A surface that mixes charged side chains with exposed hydrophobic ones poses two problems at once: a binder must cover the nonpolar groups while compensating any polar group that it strips of water. The site considered here, on the HTH-type transcriptional repressor YtrA from Vibrionaceae, was such a surface, and the binder was an antibody Fv. All structures and outcomes below were model-based predictions, and none was tested experimentally.

The target sequence was: MKIVIDPQDPSPKFKQLMTQIQRKIVAGTLIPGEKLTSVRKLAVELNINPMTISRCYQSMEEDGWLERKRGVGMIVARQGLQGRMENRFEFIEPRLKALIDDAREVGYSKSEVMALVMQYWED

The starting design was: VH: QVQLVQSGAEVKKPGASVKVSCKASGYTFALLIINWMRQAPGQGLEWMGWIIVFDGEMKYADKFQGRVTFTLDTSISTAYMELSRLRSDDTAVYYCARNTLKTANLGYWGQGTLVTVSS VL: DVVMTQSPLSLPVTLGQPASISCRSSQSLLGGKRNNYLHWYLQKPGQSPQLLIYKASNRASGVPDRFSGSGSGTDFTLKISRVEAEDVGVYYCMQNFDISVTFGQGTKLEIK

Folding the sequences together gives this model.
């Protein structure tokens, strides 16, 4: 599992880790039942506090992205087709709503936002 | 107000094809997953397949593979189900129903389209 | 495909009495966040099916509180605490955990 923590990113390390794991799950590079790197091993690889990783894994378990399997550790939660679609939507929806709220607050019209989406989708 | 309106009843001869339409309104069509079901007289509900509107990905039930085709006309927010090589046991009420990218349940159903196959 | 088995297939009930319908799946419908991808529908005579319960236990909007769903994994139950005349029809369980959707055979509820 390849994770890159960017010290220049203003997001907390916990959030950077969570977002990258979620992205791998929704993209399908981490599949249901696949074992995640252990907290201890990942802490060494990333040179970050094991508690940060443990809290991230626990939060993702509580939100249904991960499951704890006896004798194995943390695995990608078992998902059917509908569950994967719901997880993909839950990943993108709050980010989309925040973008729309910010754009409206600073005076962008719907048409302007749509044009920017079209432009940047291809980048 | 979410609504699914289907085309009217049809009478067909064995060997023909039928194309049932399902016009969606009250929600962004591109965000829908359209499911097709049928119900023969006195029988239970039978799933025929689904189509994801935004990319056209689809799954046909094995029983109908090779005879059923789903298509879309996004300019009029309409989904189509075409069933070919009709037999008398294809006589049924055909339904569309939808779920979304957000919700898994089939909360909204069309009114049904009776297709009668008789010689 | 996931096989859905309903019991009973015919359910005569006296008005005001409770009713219970069982649905069993050939594989677990339990996904993440403890969601069971099992839903209940009522088809009243001459009507399209309508959603009653989604994800095993959540009542759909406008559904009376005398309807409840329970169960997890492979075994699910729909209960009606006090049957009313308007409850007549055919009840279906449906799974969409799998890529292919399947329905139970239906349970016809009738007033004795």
């Amino acid at each position: 599992m390849k994770i890159v923590i960017d010290p220049q990113d203003p997001s907390p390390k916990f959030k950077q880790l969570m977002t990258q794991i979620q992205r791998k799950i929704v993209a399908g590079t981490l599949i249901p039942g696949e074992k995640l790197t252990s907290v201890r091993k990942l802490a060494v690889e990333l040179n970050i506090n094991p508690m940060t990783i443990s809290r991230c894994y626990q939060s993702m378990e509580e939100d249904g992205w991960l499951e704890r399997k006896r004798g194995v550790g943390m695995i990608v939660a078992r998902q059917g087709l509908q569950g994967r679609m719901e997880n993909r939507f839950e990943f993108i929806e709050p980010r989309l709503k925040a973008l729309i709220d910010d754009a409206r607050e600073v005076g962008y019209s719907k048409s302007e936002v749509m044009a920017l989406v079209m432009q940047y989708w291809e980048d | 107000q979410v609504q699914l309106v289907q085309s009217g009843a049809e009478v067909k001869k064995p060997g023909a094809s039928v194309k049932v339409s399902c016009k969606a309104s009250g929600y962004t069509f591109a965000l829908l997953i359209i499911n097709w079901m049928r119900q023969a007289p006195g029988q239970g509900l039978e799933w025929m397949g689904w189509i994801i509107v935004f990319d056209g990905e689809m799954k046909y039930a094995d029983k109908f593979q090779g005879r059923v085709t789903f298509t879309l006309d996004t300019s009029i927010s309409t989904a189509y189900m075409e069933l070919s090589r009709l037999r008398s046991d294809d006589t049924a009420v055909y339904y569309c129903a939808r779920n979304t990218l957000k919700t898994a349940n089939l909360g909204y159903w069309g009114q049904g389209t009776l297709v009668t196959v008789s010689s | 495909d996931v096989v859905m088995t309903q019991s009973p297939l015919s359910l005569p009930v006296t008005l005001g009495q409770p009713a219970s319908i069982s649905c069993r799946s050939s594989q677990s419908l339990l996904g993440g966040k403890r969601n069971n991808y099992l839903h209940w529908y009522l088809q009243k005579p001459g009507q399209s099916p309508q959603l009653l319960i989604y994800k095993a236990s959540n009542r759909a909007s406008g559904v009376p509180d005398r309807f409840s769903g329970s169960g997890s994994g492979t075994d699910f139950t729909l209960k009606i605490s006090r049957v009313e005349a308007e409850d007549v029809g055919v009840y279906y369980c449906m799974q969409n955990f799998d890529i292919s959707v399947t329905f139970g055979q239906g349970t016809k509820l009738e007033i004795k």

Residues were numbered sequentially along each chain, not by an antibody scheme, and those without a heavy-chain or light-chain label belong to the target. Each candidate was made from, and compared with, the best design so far, termed the baseline.

The first candidate carried light-chain Y37F, at a tyrosine that lay against Q82, G83 and E86 and hydrogen-bonded to E86. In this variant, predicted recognition of the target was intact. Phenylalanine kept the packing without the hydrogen bond, suggesting that the ring sufficed in this setting. The starting design remained the baseline, as ties were not carried forward.

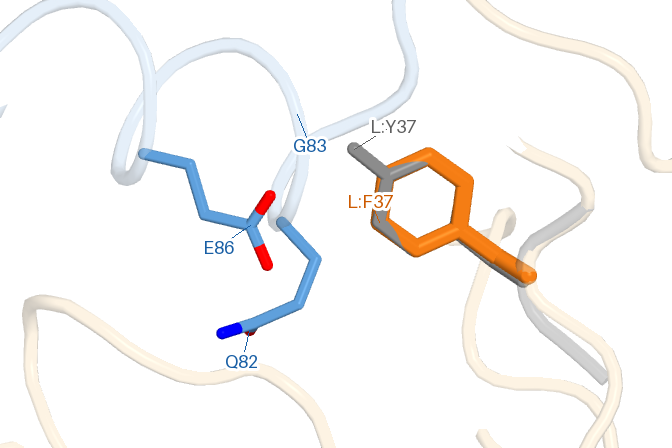
Light-chain Y37F beside Q82, G83 and E86, with the old side chain gray, the new one orange and target residues blue. Here and below, any dashes link polar atoms that lie close in one sampled model; only those that persist from model to model count as bonds in the text.

Heavy-chain N99S shortened a CDR-H3 residue that hydrogen-bonded to Q82. Relative to the baseline, it was predicted to bind about the same. Serine only grazed Q82, so that hydrogen bond appeared to contribute little net stability.

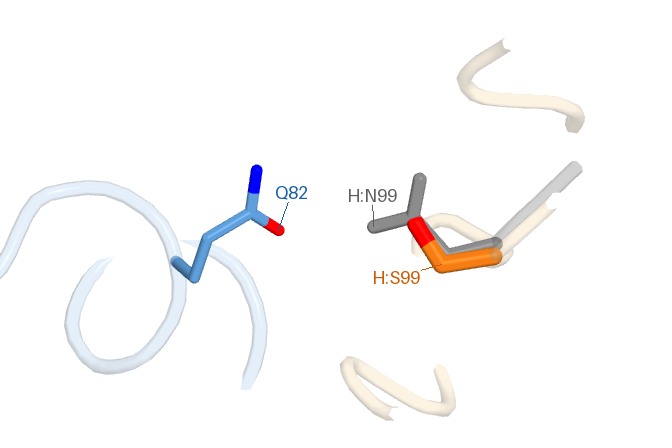
Heavy-chain N99S with target Q82.

Heavy-chain W50F + light-chain Y37N altered two aromatic residues, the first resting on L81 and the second on Q82, G83 and E86. The variant was expected to bind worse and was set aside. No reliable pose emerged; the loss of aromatic surface was a plausible cause, but neither edit could be singled out.

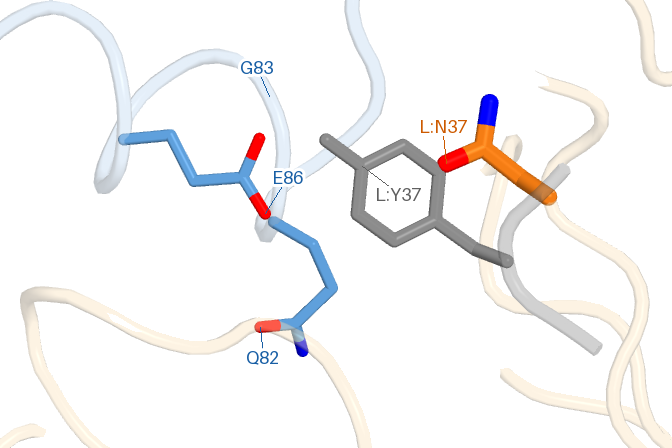
Light-chain Y37N with target Q82, G83 and E86.

In heavy-chain A30L + light-chain G32S, the original alanine had no steady target contact, while the glycine brushed G64, R78 and Q79. Modelled binding was essentially unaffected, and the baseline stood. The leucine found no partner and the serine hydrogen-bonded to N87. Light-chain K33 gained a backbone hydrogen bond with D63 and moved its packing from D63 to W65, apparently without net benefit.

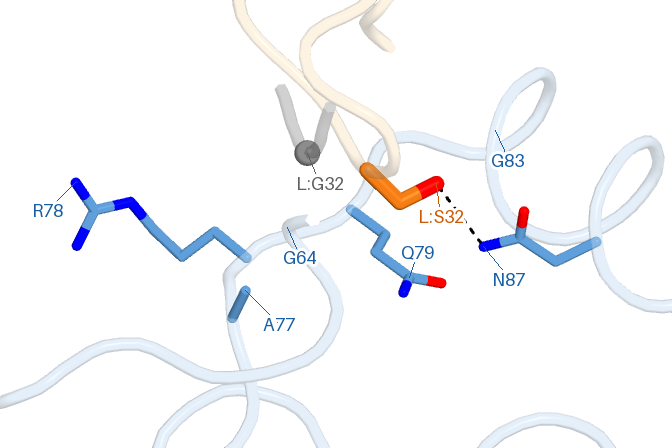
Light-chain G32S with target G64, R78, Q79 and N87.

Heavy-chain F54Y + light-chain L30Q changed a phenylalanine that scarcely reached R88 and a leucine whose backbone hydrogen-bonded to R78. Predicted recognition was preserved, leaving the baseline unchanged. Neither new residue engaged the target steadily, although light-chain K33 again gained the backbone bond with D63. The lost contacts were probably minor or compensated.

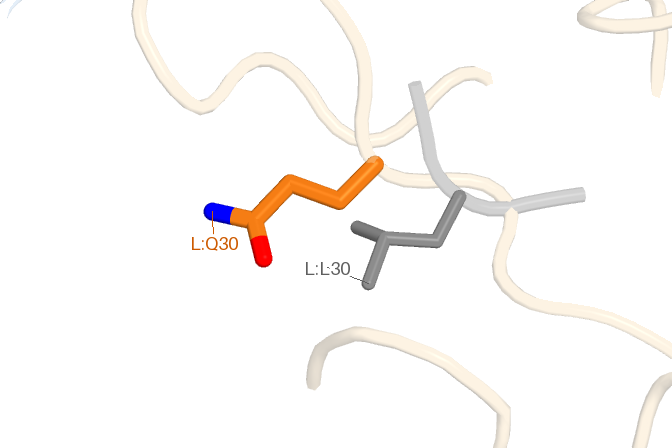
Light-chain L30Q, with no target residue near enough to be drawn.

Heavy-chain A104H enlarged a CDR-H3 alanine that sat against Q82. Compared with the baseline, its computed binding was about the same. Histidine hydrogen-bonded to Q82 and packed against Q82, M85 and E86; the cost of desolvating a polar ring may have cancelled these gains.

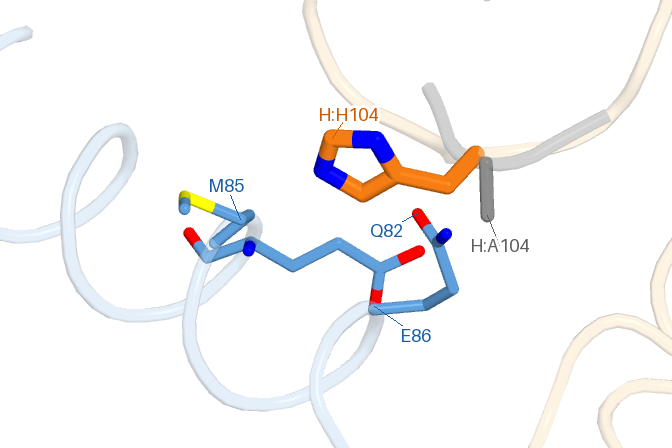
Heavy-chain A104H with target Q82, M85 and E86.

Heavy-chain I33L moved the branch point of a CDR-H1 side chain in contact with M85. The variant was predicted to bind about equally well. Leucine also rested on M85, which seemed to accept either aliphatic shape.

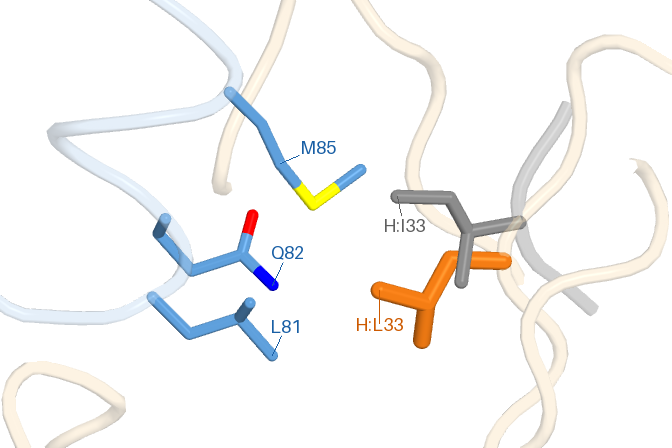
Heavy-chain I33L with target L81, Q82 and M85.

Heavy-chain I52L made the same exchange in CDR-H2, at another residue touching M85. Binding was little affected in the model, and the starting design was still the baseline. Leucine made only glancing contact with M85, implying that close packing from this position was dispensable.

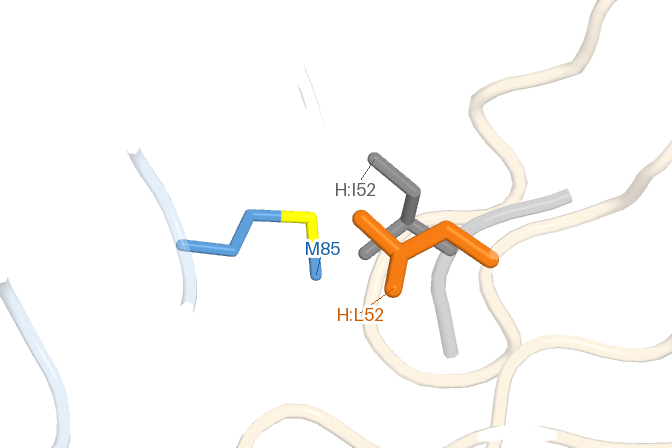
Heavy-chain I52L with target M85.

Heavy-chain L101W + light-chain G32A enlarged two residues with marginal contacts, the leucine near M85, E86 and F89 and the glycine near G64, R78 and Q79. Predicted recognition was better, and this candidate became the baseline. Tryptophan covered M85 and F89, and alanine settled against W65. Heavy-chain K102 added packing with E93, light-chain Q27 hydrogen-bonded to R78, and light-chain K33 exchanged its packing against D63 for a backbone bond. Added nonpolar contact was a possible explanation, but this comparison could not separate the two edits.

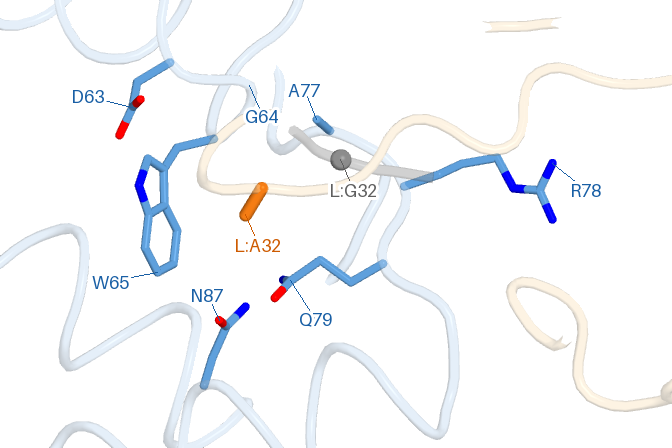
Light-chain G32A with target G64, W65, R78 and Q79.

Light-chain Y37F was then applied to the new baseline, where the tyrosine touched G83 and hydrogen-bonded to E86. Relative to that design, it was predicted to bind worse and was not kept. Phenylalanine lay against Q82 and G83, but the bond to E86 disappeared, as did one from light-chain R34 to the E62 backbone. Given the earlier tie, the value of the hydroxyl seemed to depend on the surrounding interface.

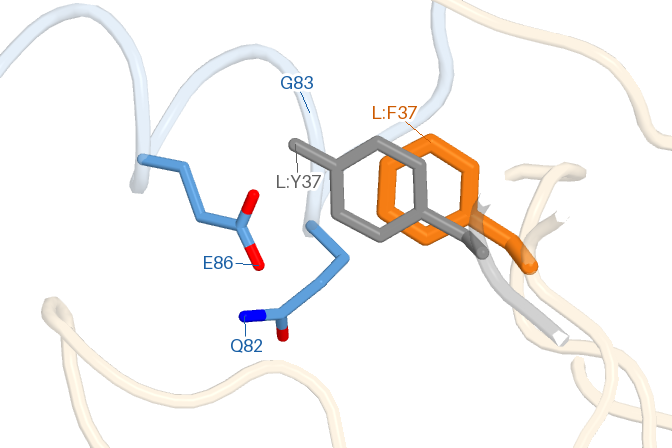
Light-chain Y37F with target Q82, G83 and E86.

Heavy-chain I52T + light-chain N35V replaced an isoleucine that by then lacked steady contact and an asparagine that just reached E86. The variant was expected to bind less well and was dropped. Neither new residue held a contact, and packing was lost between heavy-chain K102 and E93 and between light-chain K33 and W65. Any effect was probably indirect, since the edited residues' own contacts explained little.

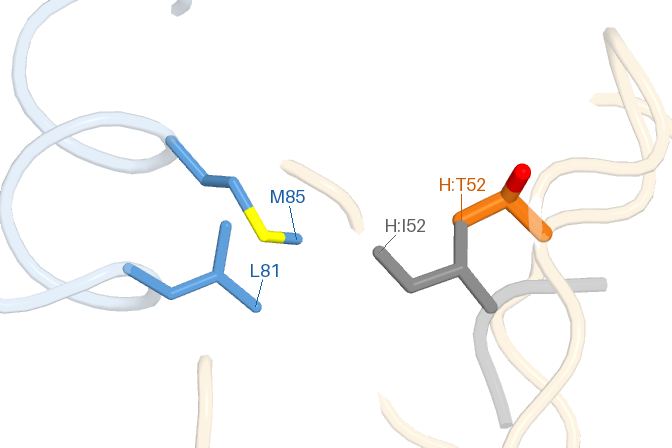
Heavy-chain I52T with target L81 and M85.

Light-chain G31D + F97M changed a glycine on the fringe of D63, G64 and R78 and a phenylalanine lying against R78 and Q79. Computed binding suffered, and the baseline stood. Aspartate only brushed R78, while methionine touched R78 and formed a backbone hydrogen bond with G80. The heavy chain gained contacts with L81, R84 and R88, but light-chain A32 lost its packing with W65, and heavy-chain K102 its packing with E93. A carboxylate near D63, or the missing ring, may have been responsible.

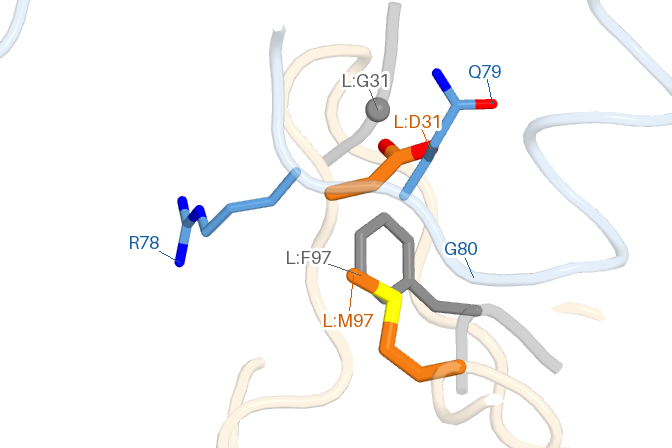
Light-chain G31D + F97M with target R78, Q79 and G80.

In light-chain R34G + N96D, the original arginine packed against D63 and hydrogen-bonded to the backbones of E62 and D63, and the asparagine touched Q82. Predicted recognition was far poorer, and the candidate was discarded. Glycine made no steady contact, whereas aspartate stayed against Q82. The pose shifted, adding heavy-chain contacts with L81 and M85 but breaking hydrogen bonds to Q82 and R78. Loss of an arginine anchor was a likely cause, although the added negative charge could not be excluded.

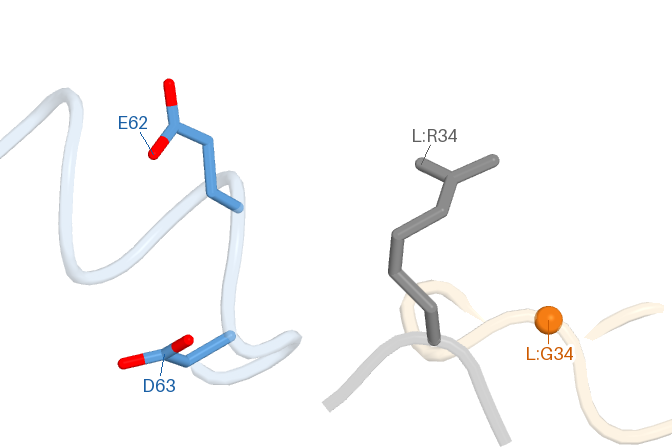
Light-chain R34G with target E62 and D63.

Heavy-chain N99S + W101D altered the asparagine bonded to Q82 and the tryptophan covering M85 and F89. Against the baseline, it was predicted to bind worse and was not retained. Serine hardly reached Q82, while aspartate formed a salt bridge with R88 and touched F89; contacts with E93, R78 and W65 were lost elsewhere. The serine had been tolerated earlier, hinting that aspartate suited this partly hydrophobic patch poorly, though that tie came from a different baseline.

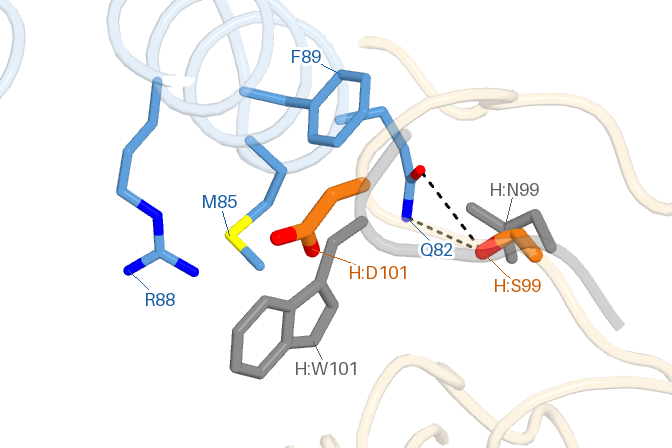
Heavy-chain N99S + W101D with target Q82, M85, R88 and F89.

Heavy-chain W50Q + K102I replaced the tryptophan on L81 and a lysine that lay along F89 and E93, pairing with E93 despite the nearby positive charge of K97. The variant was predicted to bind far worse and was rejected. It could not be placed on the target with confidence. Removal of the aromatic cover, the salt bridge or both might have accounted for the decline.

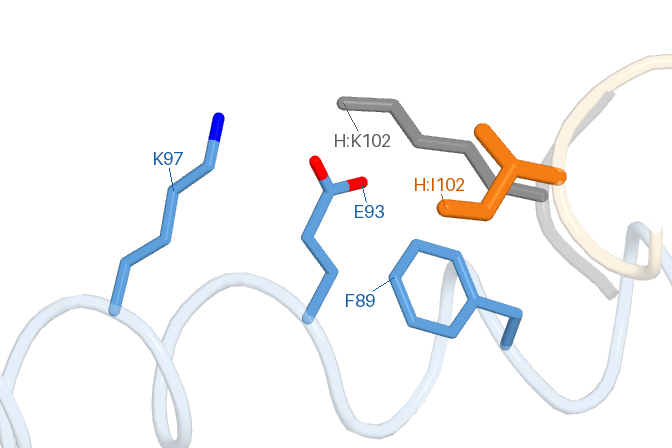
Heavy-chain K102I with target F89, E93 and K97.

Heavy-chain W101L returned the tryptophan on M85 and F89 to the original leucine. Modelled binding improved, and this candidate became the baseline. Leucine only skimmed M85, E86 and F89, while the backbone of light-chain S28 regained a hydrogen bond to R78. Light-chain G32A was now the sole difference from the start, so the earlier gain could be assigned to it. The bulky tryptophan had perhaps hindered the seating of the light chain.

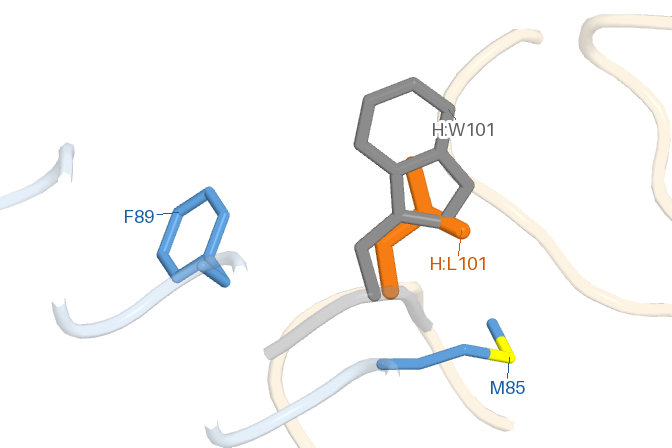
Heavy-chain W101L with target M85 and F89.

Light-chain N35K put a longer, positively charged side chain in place of the asparagine that just reached E86. Predicted recognition was better, and the edit was carried forward. Lysine formed salt bridges with E86 and E90 and a hydrogen bond to N87. This charge pairing probably outweighed the two contacts that E86 lost, a hydrogen bond from the backbone of heavy-chain A104 and packing from light-chain Y37.

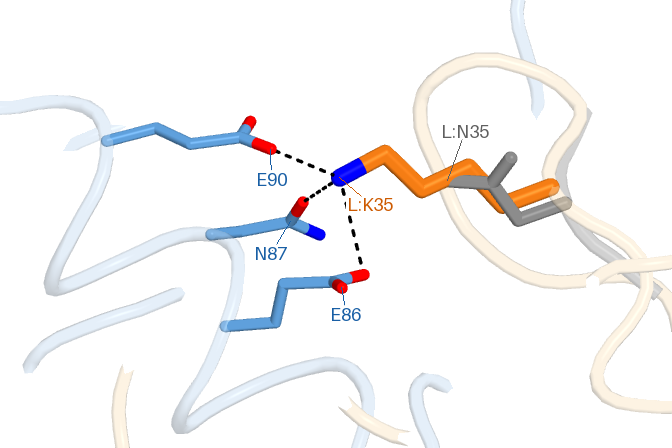
Light-chain N35K with target E86, N87 and E90.

The best design overall was therefore light-chain G32A + N35K. It was predicted to bind far better than the starting design, and its interface was modelled with moderate confidence.

Its sequence was: VH: QVQLVQSGAEVKKPGASVKVSCKASGYTFALLIINWMRQAPGQGLEWMGWIIVFDGEMKYADKFQGRVTFTLDTSISTAYMELSRLRSDDTAVYYCARNTLKTANLGYWGQGTLVTVSS VL: DVVMTQSPLSLPVTLGQPASISCRSSQSLLGAKRKNYLHWYLQKPGQSPQLLIYKASNRASGVPDRFSGSGSGTDFTLKISRVEAEDVGVYYCMQNFDISVTFGQGTKLEIK

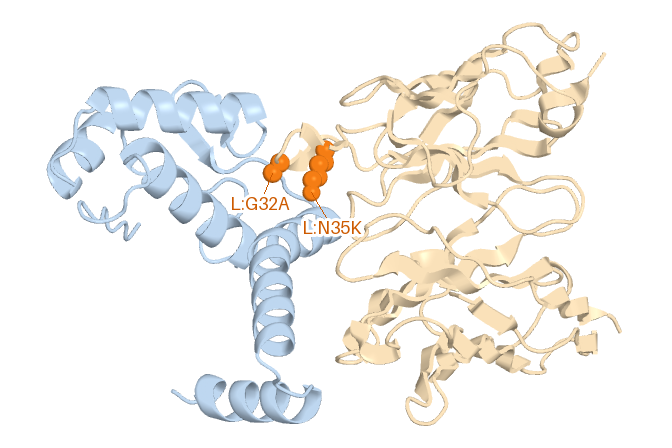
The final complex, with the target pale blue, the binder pale orange and side chains that differ from the start as orange spheres.

Taken together, the predictions favored a positively charged CDR-L1 facing the target's acidic residues: light-chain R34 at E62 and D63, light-chain K33 at E90, and light-chain K35 between E86 and E90. They also favored a small nonpolar side chain against W65, as in light-chain A32, and, in the improved interface, the hydroxyl of light-chain Y37 on E86. Aromatic contacts from heavy-chain W50 to L81 and from light-chain F97 to the R78–G80 loop appeared worth keeping, as did the pairing of heavy-chain K102 with E93, although these residues and light-chain R34 were changed only in double edits. Around Q82 and M85, modest heavy-chain changes were tolerated, but extra bulk brought no predicted benefit. The predictions argued against tryptophan at heavy-chain position 101 and, less directly, against new carboxylates at the interface, since every candidate that introduced an aspartate fared worse.